Designing a minibinder for an Arsenophonus PilN domain-containing protein

The target is a PilN domain-containing protein from Arsenophonus, possibly just one domain of it. Its site combines a partly hydrophobic helical face, a short loop and a strand with backbone available for hydrogen bonding.

Target sequence: MEIAAIEQQLANIKQQRQQLDQLTQQLNTLIQIANHNKRQLYLLKQIPNILPTGSWLEGLSSQGDKLIIEANSHDYHEILSSMRQLTEQKLVTQIQLETIQLTSQNIQKTTLNANWLRSEEQYDKK

Starting minibinder, 89 residues: MSELKEMIRELLEPYLEDSEEALDEAVEYIYERVEKGEPPEPTEKLPAGIRPARFSLIDPETGEEYQIWAFWVRDNKTKKYVYLYYLRR

The predicted pose of the binder on its target:
Amino acid sequence: MEIAAIEQQLANIKQQRQQLDQLTQQLNTLIQIANHNKRQLYLLKQIPNILPTGSWLEGLSSQGDKLIIEANSHDYHEILSSMRQLTEQKLVTQIQLETIQLTSQNIQKTTLNANWLRSEEQYDKK
Amino acid sequence: MSELKEMIRELLEPYLEDSEEALDEAVEYIYERVEKGEPPEPTEKLPAGIRPARFSLIDPETGEEYQIWAFWVRDNKTKKYVYLYYLRR
């Protein structure tokens, strides 16, 4: 067997390995996107259990492990109740009240910051 | 009446059954948003018991962020907001 034939076979194997690495990276990216979307949609379904009566969600955005929740409440106790429920759903950690803005209709527009929990098992087992 | 309006009405009816007027207003509001494909405006007057919320998702084919709008209806019996429907922007 010629040395040139072996060298070409090694070059082909190297090329196949590079293609596999690229496909693996693409697959990992798609998985990350799917998990990002699943987390938010799951939270959407839990909102009736998280927010107290009379409160409602205005917006939700997520970047990486960070989550921003915008909600409307009637008083501070409703805001605290919402924060406790978010923790009890085991979806987030490090929940912090960022801003409260009182409107002319006595509605408290609230922005909460949190981090997603990294337990993907909580989303996939449903 | 269009089939889409009838479908929206059937979805809302269990939650807004106390008032035909409120039900009619909510059906028309949601139908119009679906037909136009446009998000709610921040300052517009909302039907009784209807609240929009925005969500940010990532399109797996393009990797680009896009908005969806979820519509919540207030259940007149429990007074809790229940997820109803969403619209991709």
């Amino acid at each position: 067997m010629e040395i040139a034939a072996i060298e070409q076979q090694l070059a082909n194997i190297k090329q196949q390995r590079q293609q596999l690495d690229q496909l693996t990276q693409q697959l990992n990216t798609l998985i990350q996107i799917a998990n990002h979307n699943k987390r938010q949609l799951y939270l959407l379904k839990q909102i009736p259990n998280i927010l107290p009566t009379g409160s409602w969600l205005e917006g939700l955005s997520s970047q990486g492990d960070k989550l921003i929740i915008e909600a409307n409440s009637h008083d501070y106790h409703e805001i605290l109740s919402s924060m406790r429920q978010l923790t009890e759903q085991k979806l987030v950690t490090q929940i912090q009240l960022e801003t409260i803005q009182l409107t002319s209709q006595n509605i408290q527009k609230t922005t909460l910051n949190a981090n997603w929990l990294r337990s993907e098992e909580q989303y996939d087992k449903k | 009446m269009s089939e889409l309006k009838e479908m929206i009405r059937e979805l809302l009816e269990p939650y807004l059954e106390d008032s035909e007027e409120a039900l009619d207003e909510a059906v028309e509001y949601i139908y119009e948003r679906v037909e136009k494909g446009e998000p709610p405006e921040p300052t517009e007057k909302l039907p009784a018991g209807i609240r929009p919320a925005r969500f940010s998702l990532i399109d797996p084919e393009t990797g680009e962020e896009y908005q969806i709008w979820a519509f919540w209806v207030r259940d007149n019996k429990t007074k809790k907001y229940v997820y109803l429907y969403y619209l991709r922007r």

All structures here are computed, and every effect on binding is estimated from those models rather than measured. Each variant applies swaps to the template, meaning the best binder so far. Swaps always refer to binder residues.

Problem: In the binder's first strand, Ala53 rests on target Leu57 and Glu58, Arg54 pairs with the target's strand and forms a salt bridge to its Glu70, and Ser56 hydrogen-bonds to target Gln40 and Leu60. What do A53I, R54Q and S56Q do?

Solution: Predicted binding is much weaker, and no reliable complex emerges. Extra bulk at 53 or 56 may disturb strand pairing, though no swap is isolated.

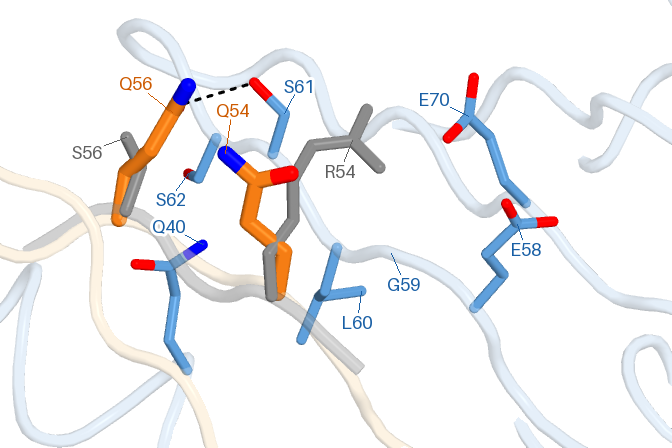
S56Q and R54Q near target Gln40, Glu58, Leu60 and Glu70, with old side chains gray, new ones orange and target residues blue. Only one of the repeated predictions is pictured each time, with dashes for its possible hydrogen bonds; a bond that most other predictions lack is treated as absent in the text.

Problem: Binder Pro52 grazes target Leu57 and Glu58, while Ala53 and Ser56 lie along that same target strand. How do P52W, A53P and S56K fare?

Solution: They are predicted to diminish binding, and the binder's placement becomes uncertain. Proline lacks a backbone NH and may distort the strand at 53.

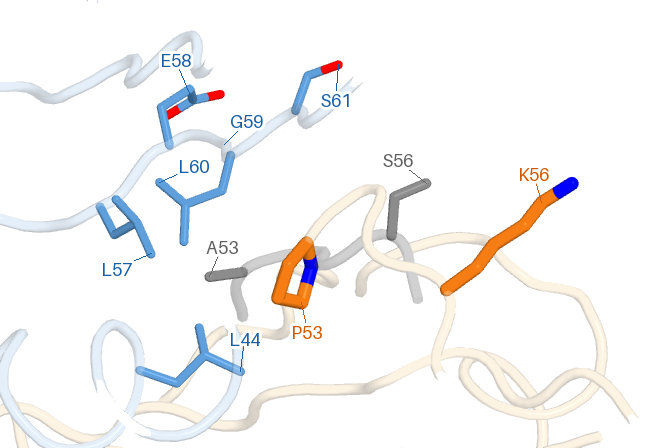
S56K and A53P beside target Leu44 and Leu57 through Ser61.

Problem: Binder Trp72 lies against target Leu44, Ile47 and Pro48, while Pro52 makes only light contact. What follows from P52V and W72Y?

Solution: Predicted binding is stronger, and this variant becomes the template. Binder Tyr72 retains contact with target Pro48 and hydrogen-bonds to the backbone of Leu44, while binder Val52 has no consistent partner. The new hydroxyl may explain the gain, though valine could also favor the strand.

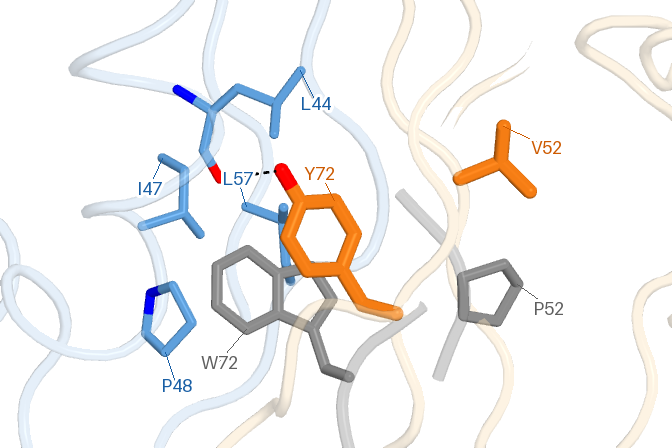
W72Y and P52V with target Leu44, Ile47, Pro48 and Leu57.

Problem: Ala70 and Tyr83, in the binder's second and third strands, both touch target Leu44. What happens with A70K and Y83E?

Solution: The pair is predicted to diminish binding sharply, leaving no dependable pose. Burying charges against leucine is probably costly.

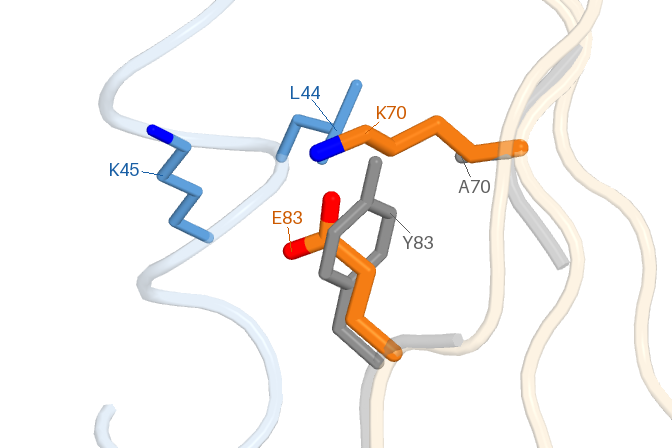
A70K and Y83E, overlaid on the earlier pose, near target Leu44 and Lys45.

Problem: Binder Arg54 pairs with target Leu60, binder Ser56 hydrogen-bonds to target His36 and Gln40, and binder Tyr81 meets target Trp56. What about R54Y, S56L and Y81V?

Solution: Predicted binding is far weaker. The model cannot place the binder confidently, so crowding at 56 and the missing ring at 81 are only possible causes.

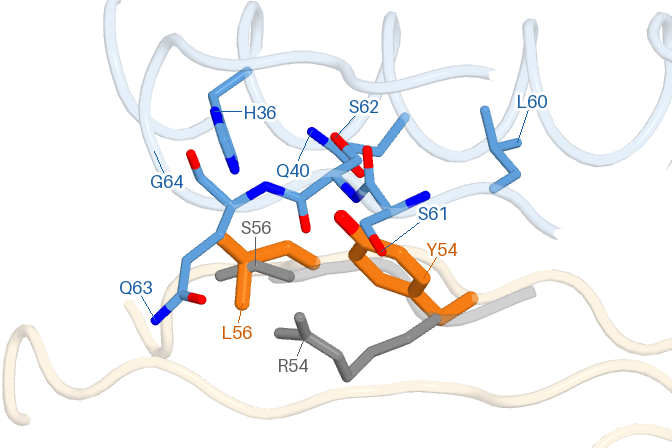
S56L and R54Y, overlaid on the earlier pose, near target His36, Gln40 and Leu60.

Problem: Binder Thr43 sits in a loop without lasting target contact, and Tyr81 leans on target Trp56. What do T43D and Y81L change?

Solution: Predicted binding becomes much weaker. The binder shifts, its Leu81 meeting target Pro48 instead of Trp56 and its Tyr72 losing the bond to target Leu44. A salt bridge from binder Asp43 to target Lys109 apparently cannot compensate.

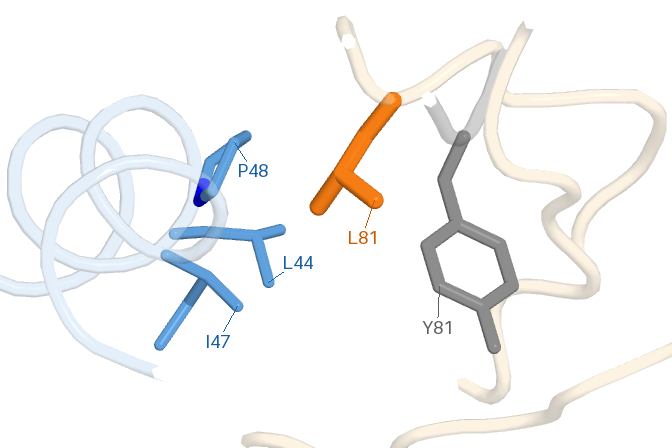
Y81L near target Leu44, Ile47 and Pro48, with the old binder overlaid on the new pose.

Problem: Binder Ile68 brushes target Leu41 and Leu44, binder Lys79 has no regular partner, and Tyr81 touches target Trp56. How do I68A, K79G and Y81W fare?

Solution: They are predicted to boost binding, and all enter the template. In a shifted pose, binder Trp81 meets target Trp56, binder Phe55 reaches target Leu41, and binder Arg54 gains a salt bridge to target Glu58. The broader ring may help, as may the room left by the smaller residues.

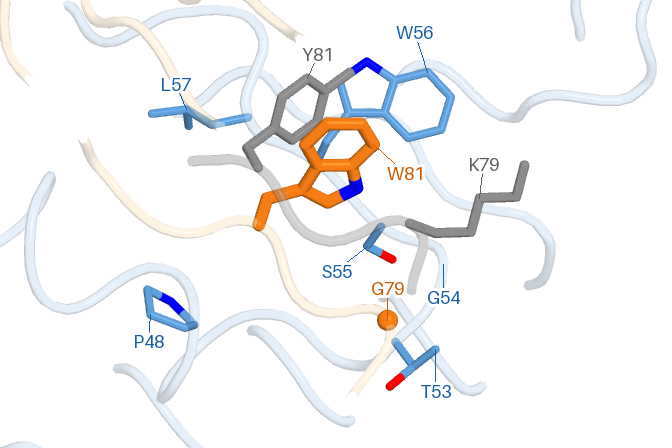
Y81W and K79G beside target Pro48 and Thr53 through Leu57.

Problem: Binder Arg54 now pairs with the target's strand and forms salt bridges to its Glu58 and Glu70. Binder Gly79 skims target Thr53 and Gly54. What do R54G and G79P do?

Solution: Predicted binding is about the same, so the template stays. Binder Gly54 keeps the backbone bonds, and Pro79 rests on target Thr53. The salt bridges appear dispensable, unless the proline offsets their loss.

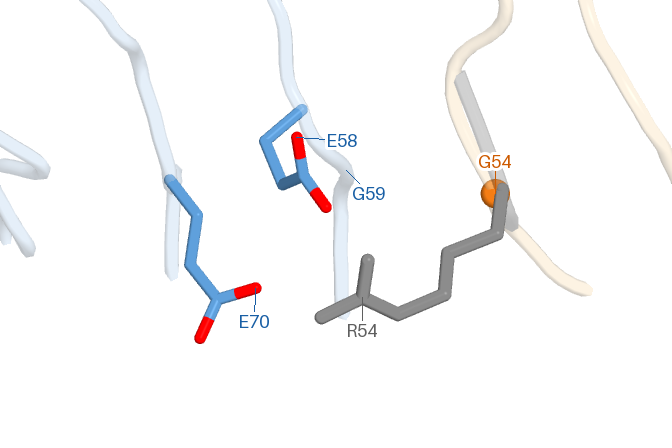
R54G with target Glu58, Gly59 and Glu70.

Problem: Binder Ala53 contacts target Leu57 and Glu58, and the binder's own Leu57 touches target Asn37. What comes of A53L and L57M?

Solution: Predicted binding is much weaker. Binder Leu53 adds contacts with target Leu44, Gly59 and Leu60, and binder Met57 reaches target Leu41. However, binder Phe55 and Tyr72 lose some helix packing, suggesting that the new contacts displace more useful ones.

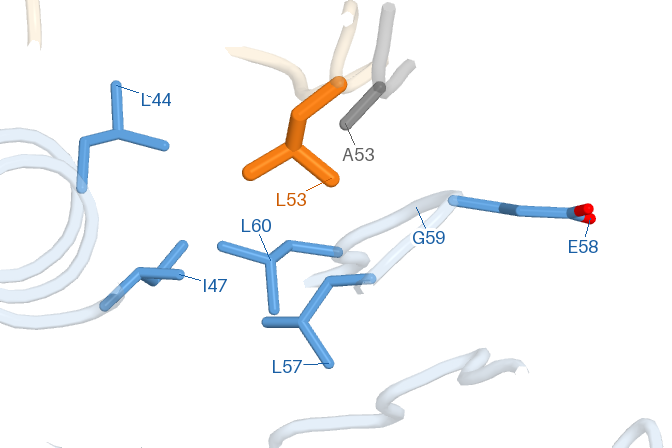
A53L among target Leu44, Ile47 and Leu57 through Leu60.

Problem: Binder Lys80 hydrogen-bonds to the backbone of target Pro48 and Leu51. What if K80P accompanies A53L, which again replaces the alanine facing the target's strand?

Solution: This pair is predicted to diminish binding greatly. Binder Pro80 makes no lasting contact, Leu53 spreads as before, and Arg54 loses its salt bridge to target Glu58. The shared leucine is a suspect, although it never appears alone.

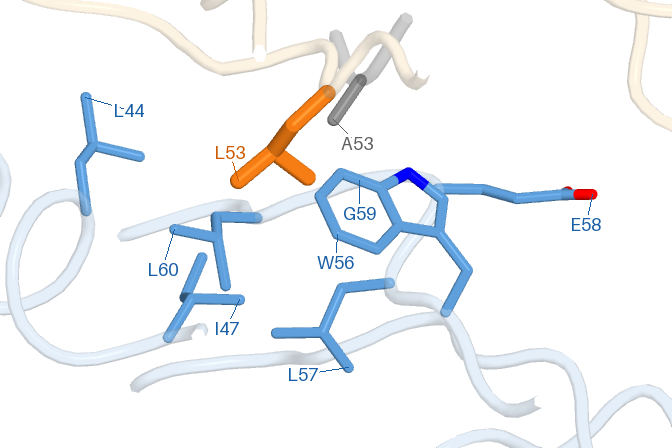
A53L with target Leu44, Ile47 and Trp56 through Leu60.

Problem: Binder Ala53 and Arg54 line the target's strand, and binder Tyr83 covers target Leu44 and Lys45. How do A53T, R54Q and Y83E fare?

Solution: Predicted binding is weaker. Binder Thr53 adds a hydrogen bond to the backbone of target Leu57, and binder Gln54 preserves strand pairing without the salt bridges. Binder Glu83 only grazes target Lys45, so lost aromatic packing may contribute.

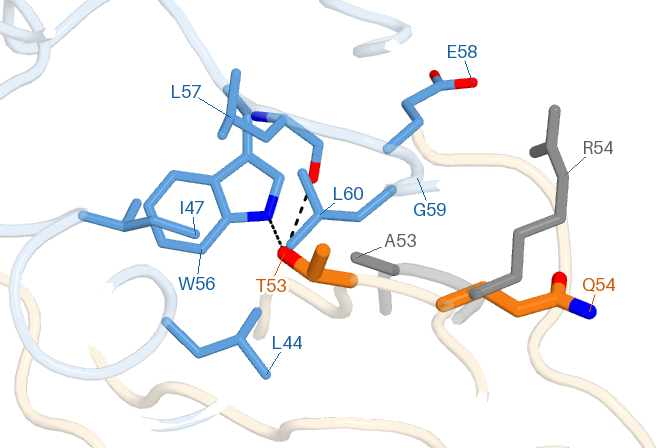
A53T and R54Q near target Leu44 and Trp56 through Leu60.

Problem: Binder Arg51 lies on target Trp56, binder Leu57 meets target Asn37, and binder Pro60 brushes target Leu30 and Ile33. What do R51F, L57Y and P60I bring?

Solution: They are predicted to diminish binding. Binder Phe51 and Ile60 gain packing, but Tyr57 hardly reaches target Asn37. Binder Thr78 and Lys80 lose hydrogen bonds to target Thr53 and Pro48, which may outweigh the gains.

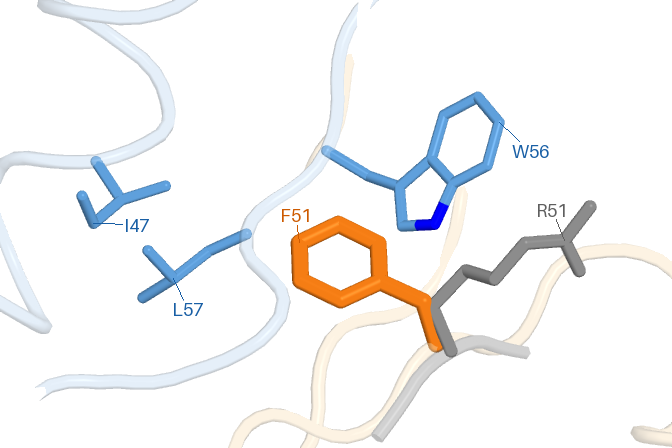
R51F beside target Ile47, Trp56 and Leu57.

Problem: Binder Phe55, next to the strand-pairing Arg54, sits against target Leu41 and Leu44. What happens with R54I and F55W?

Solution: Predicted binding is far weaker, with no trustworthy pose. Tryptophan may be too large here, though the isoleucine could share responsibility.

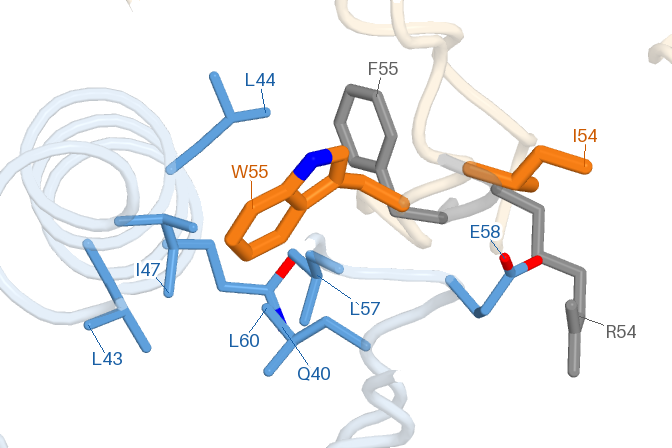
F55W and R54I near target Gln40, Leu44, Glu58 and Leu60.

Problem: Binder Ser19 is a loop residue without stable target contact, and Tyr86 touches target Leu41. What do S19D and Y86V do?

Solution: Predicted binding is stronger, and both swaps join the template. Binder Asp19 has no consistent partner and Val86 only brushes target Leu41, but binder Phe55 gains contact with target Gln40 and Leu60. Valine may let that ring settle, although the swapped residues' own contacts do not explain the gain.

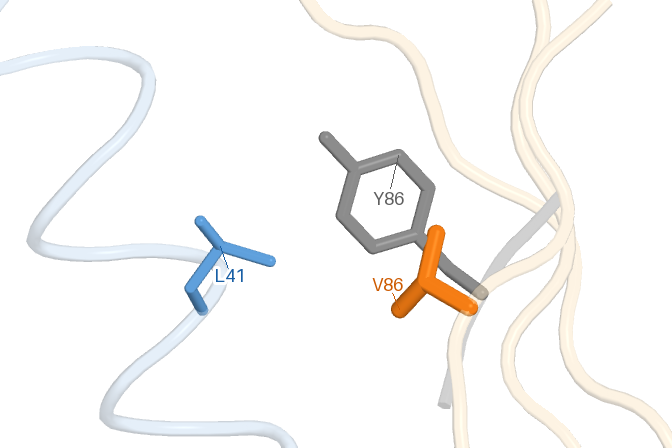
Y86V beside target Leu41.

Problem: Binder Arg51 contacts target Trp56, and binder Ala53 contacts target Leu57 and Glu58. How do R51Y and A53G fare?

Solution: The variant is predicted to diminish binding. Binder Tyr51 still meets target Trp56, but binder Gly53 makes little contact, and Thr78 and Lys80 lose hydrogen bonds even as Trp81 gains contacts. Alanine's methyl group, the arginine or both may be useful.

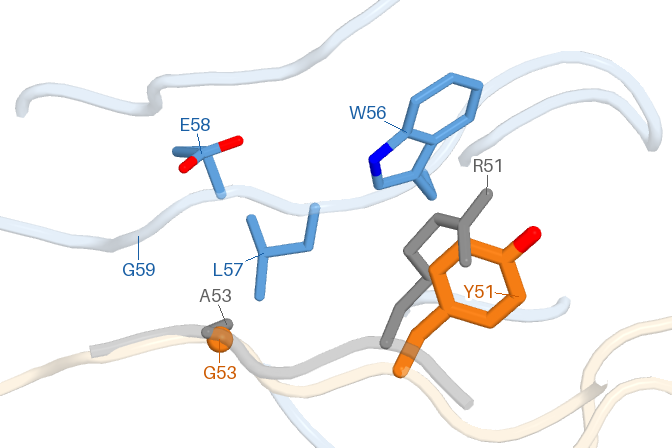
A53G and R51Y along target Trp56 through Gly59.

Problem: Binder Arg54 bonds to the target's strand, and Pro60 skims target Leu30 and Ile33. Binder Tyr72 touches target Leu44 and Ile47, hydrogen-bonding to the former's backbone. What follows from R54Q, P60R and Y72N?

Solution: Predicted binding is much weaker, and the complex cannot be modelled reliably. Since position 54 appears to tolerate glycine, the lost ring at 72 or the new charge at 60 seems the likelier cause.

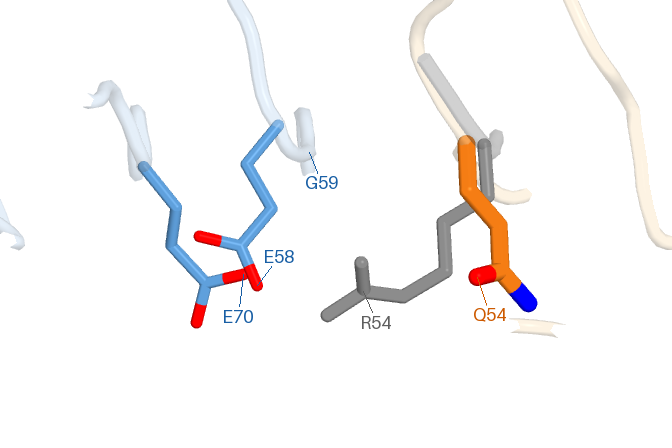
R54Q with target Glu58, Gly59 and Glu70.

The best design carries S19D, P52V, I68A, W72Y, K79G, Y81W and Y86V, and its predicted binding is much stronger than that of the starting binder.

Final sequence: MSELKEMIRELLEPYLEDDEEALDEAVEYIYERVEKGEPPEPTEKLPAGIRVARFSLIDPETGEEYQAWAFYVRDNKTGKWVYLYVLRR

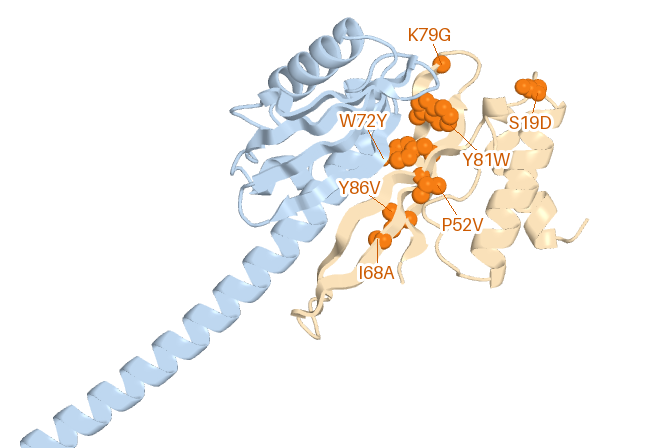
The final complex, with the target pale blue, the binder pale orange and side chains that differ from the start as orange spheres.

The predictions favor a binder strand that pairs with target Glu58 and Leu60 through the backbone of position 54, where arginine's salt bridges seem optional. Around it, they favor arginine at 51 against target Trp56, a small alanine at 53, phenylalanine at 55 against target Leu41, Leu44 and Leu60, and serine at 56. The binder's aliphatic Leu57 and Ile58 extend the interface along the helix.

On the other binder strands, the models prefer alanine at 70 and tyrosine at 72 beside target Leu44, lysine at 80 to bond with the target's backbone, tryptophan at 81 against target Trp56, and tyrosine at 83. They argue against larger side chains at 53, 55 and 56, charges at 70 and 83, and removing the rings at 72 and 81. Because the swaps come in groups, each of these preferences remains an inference.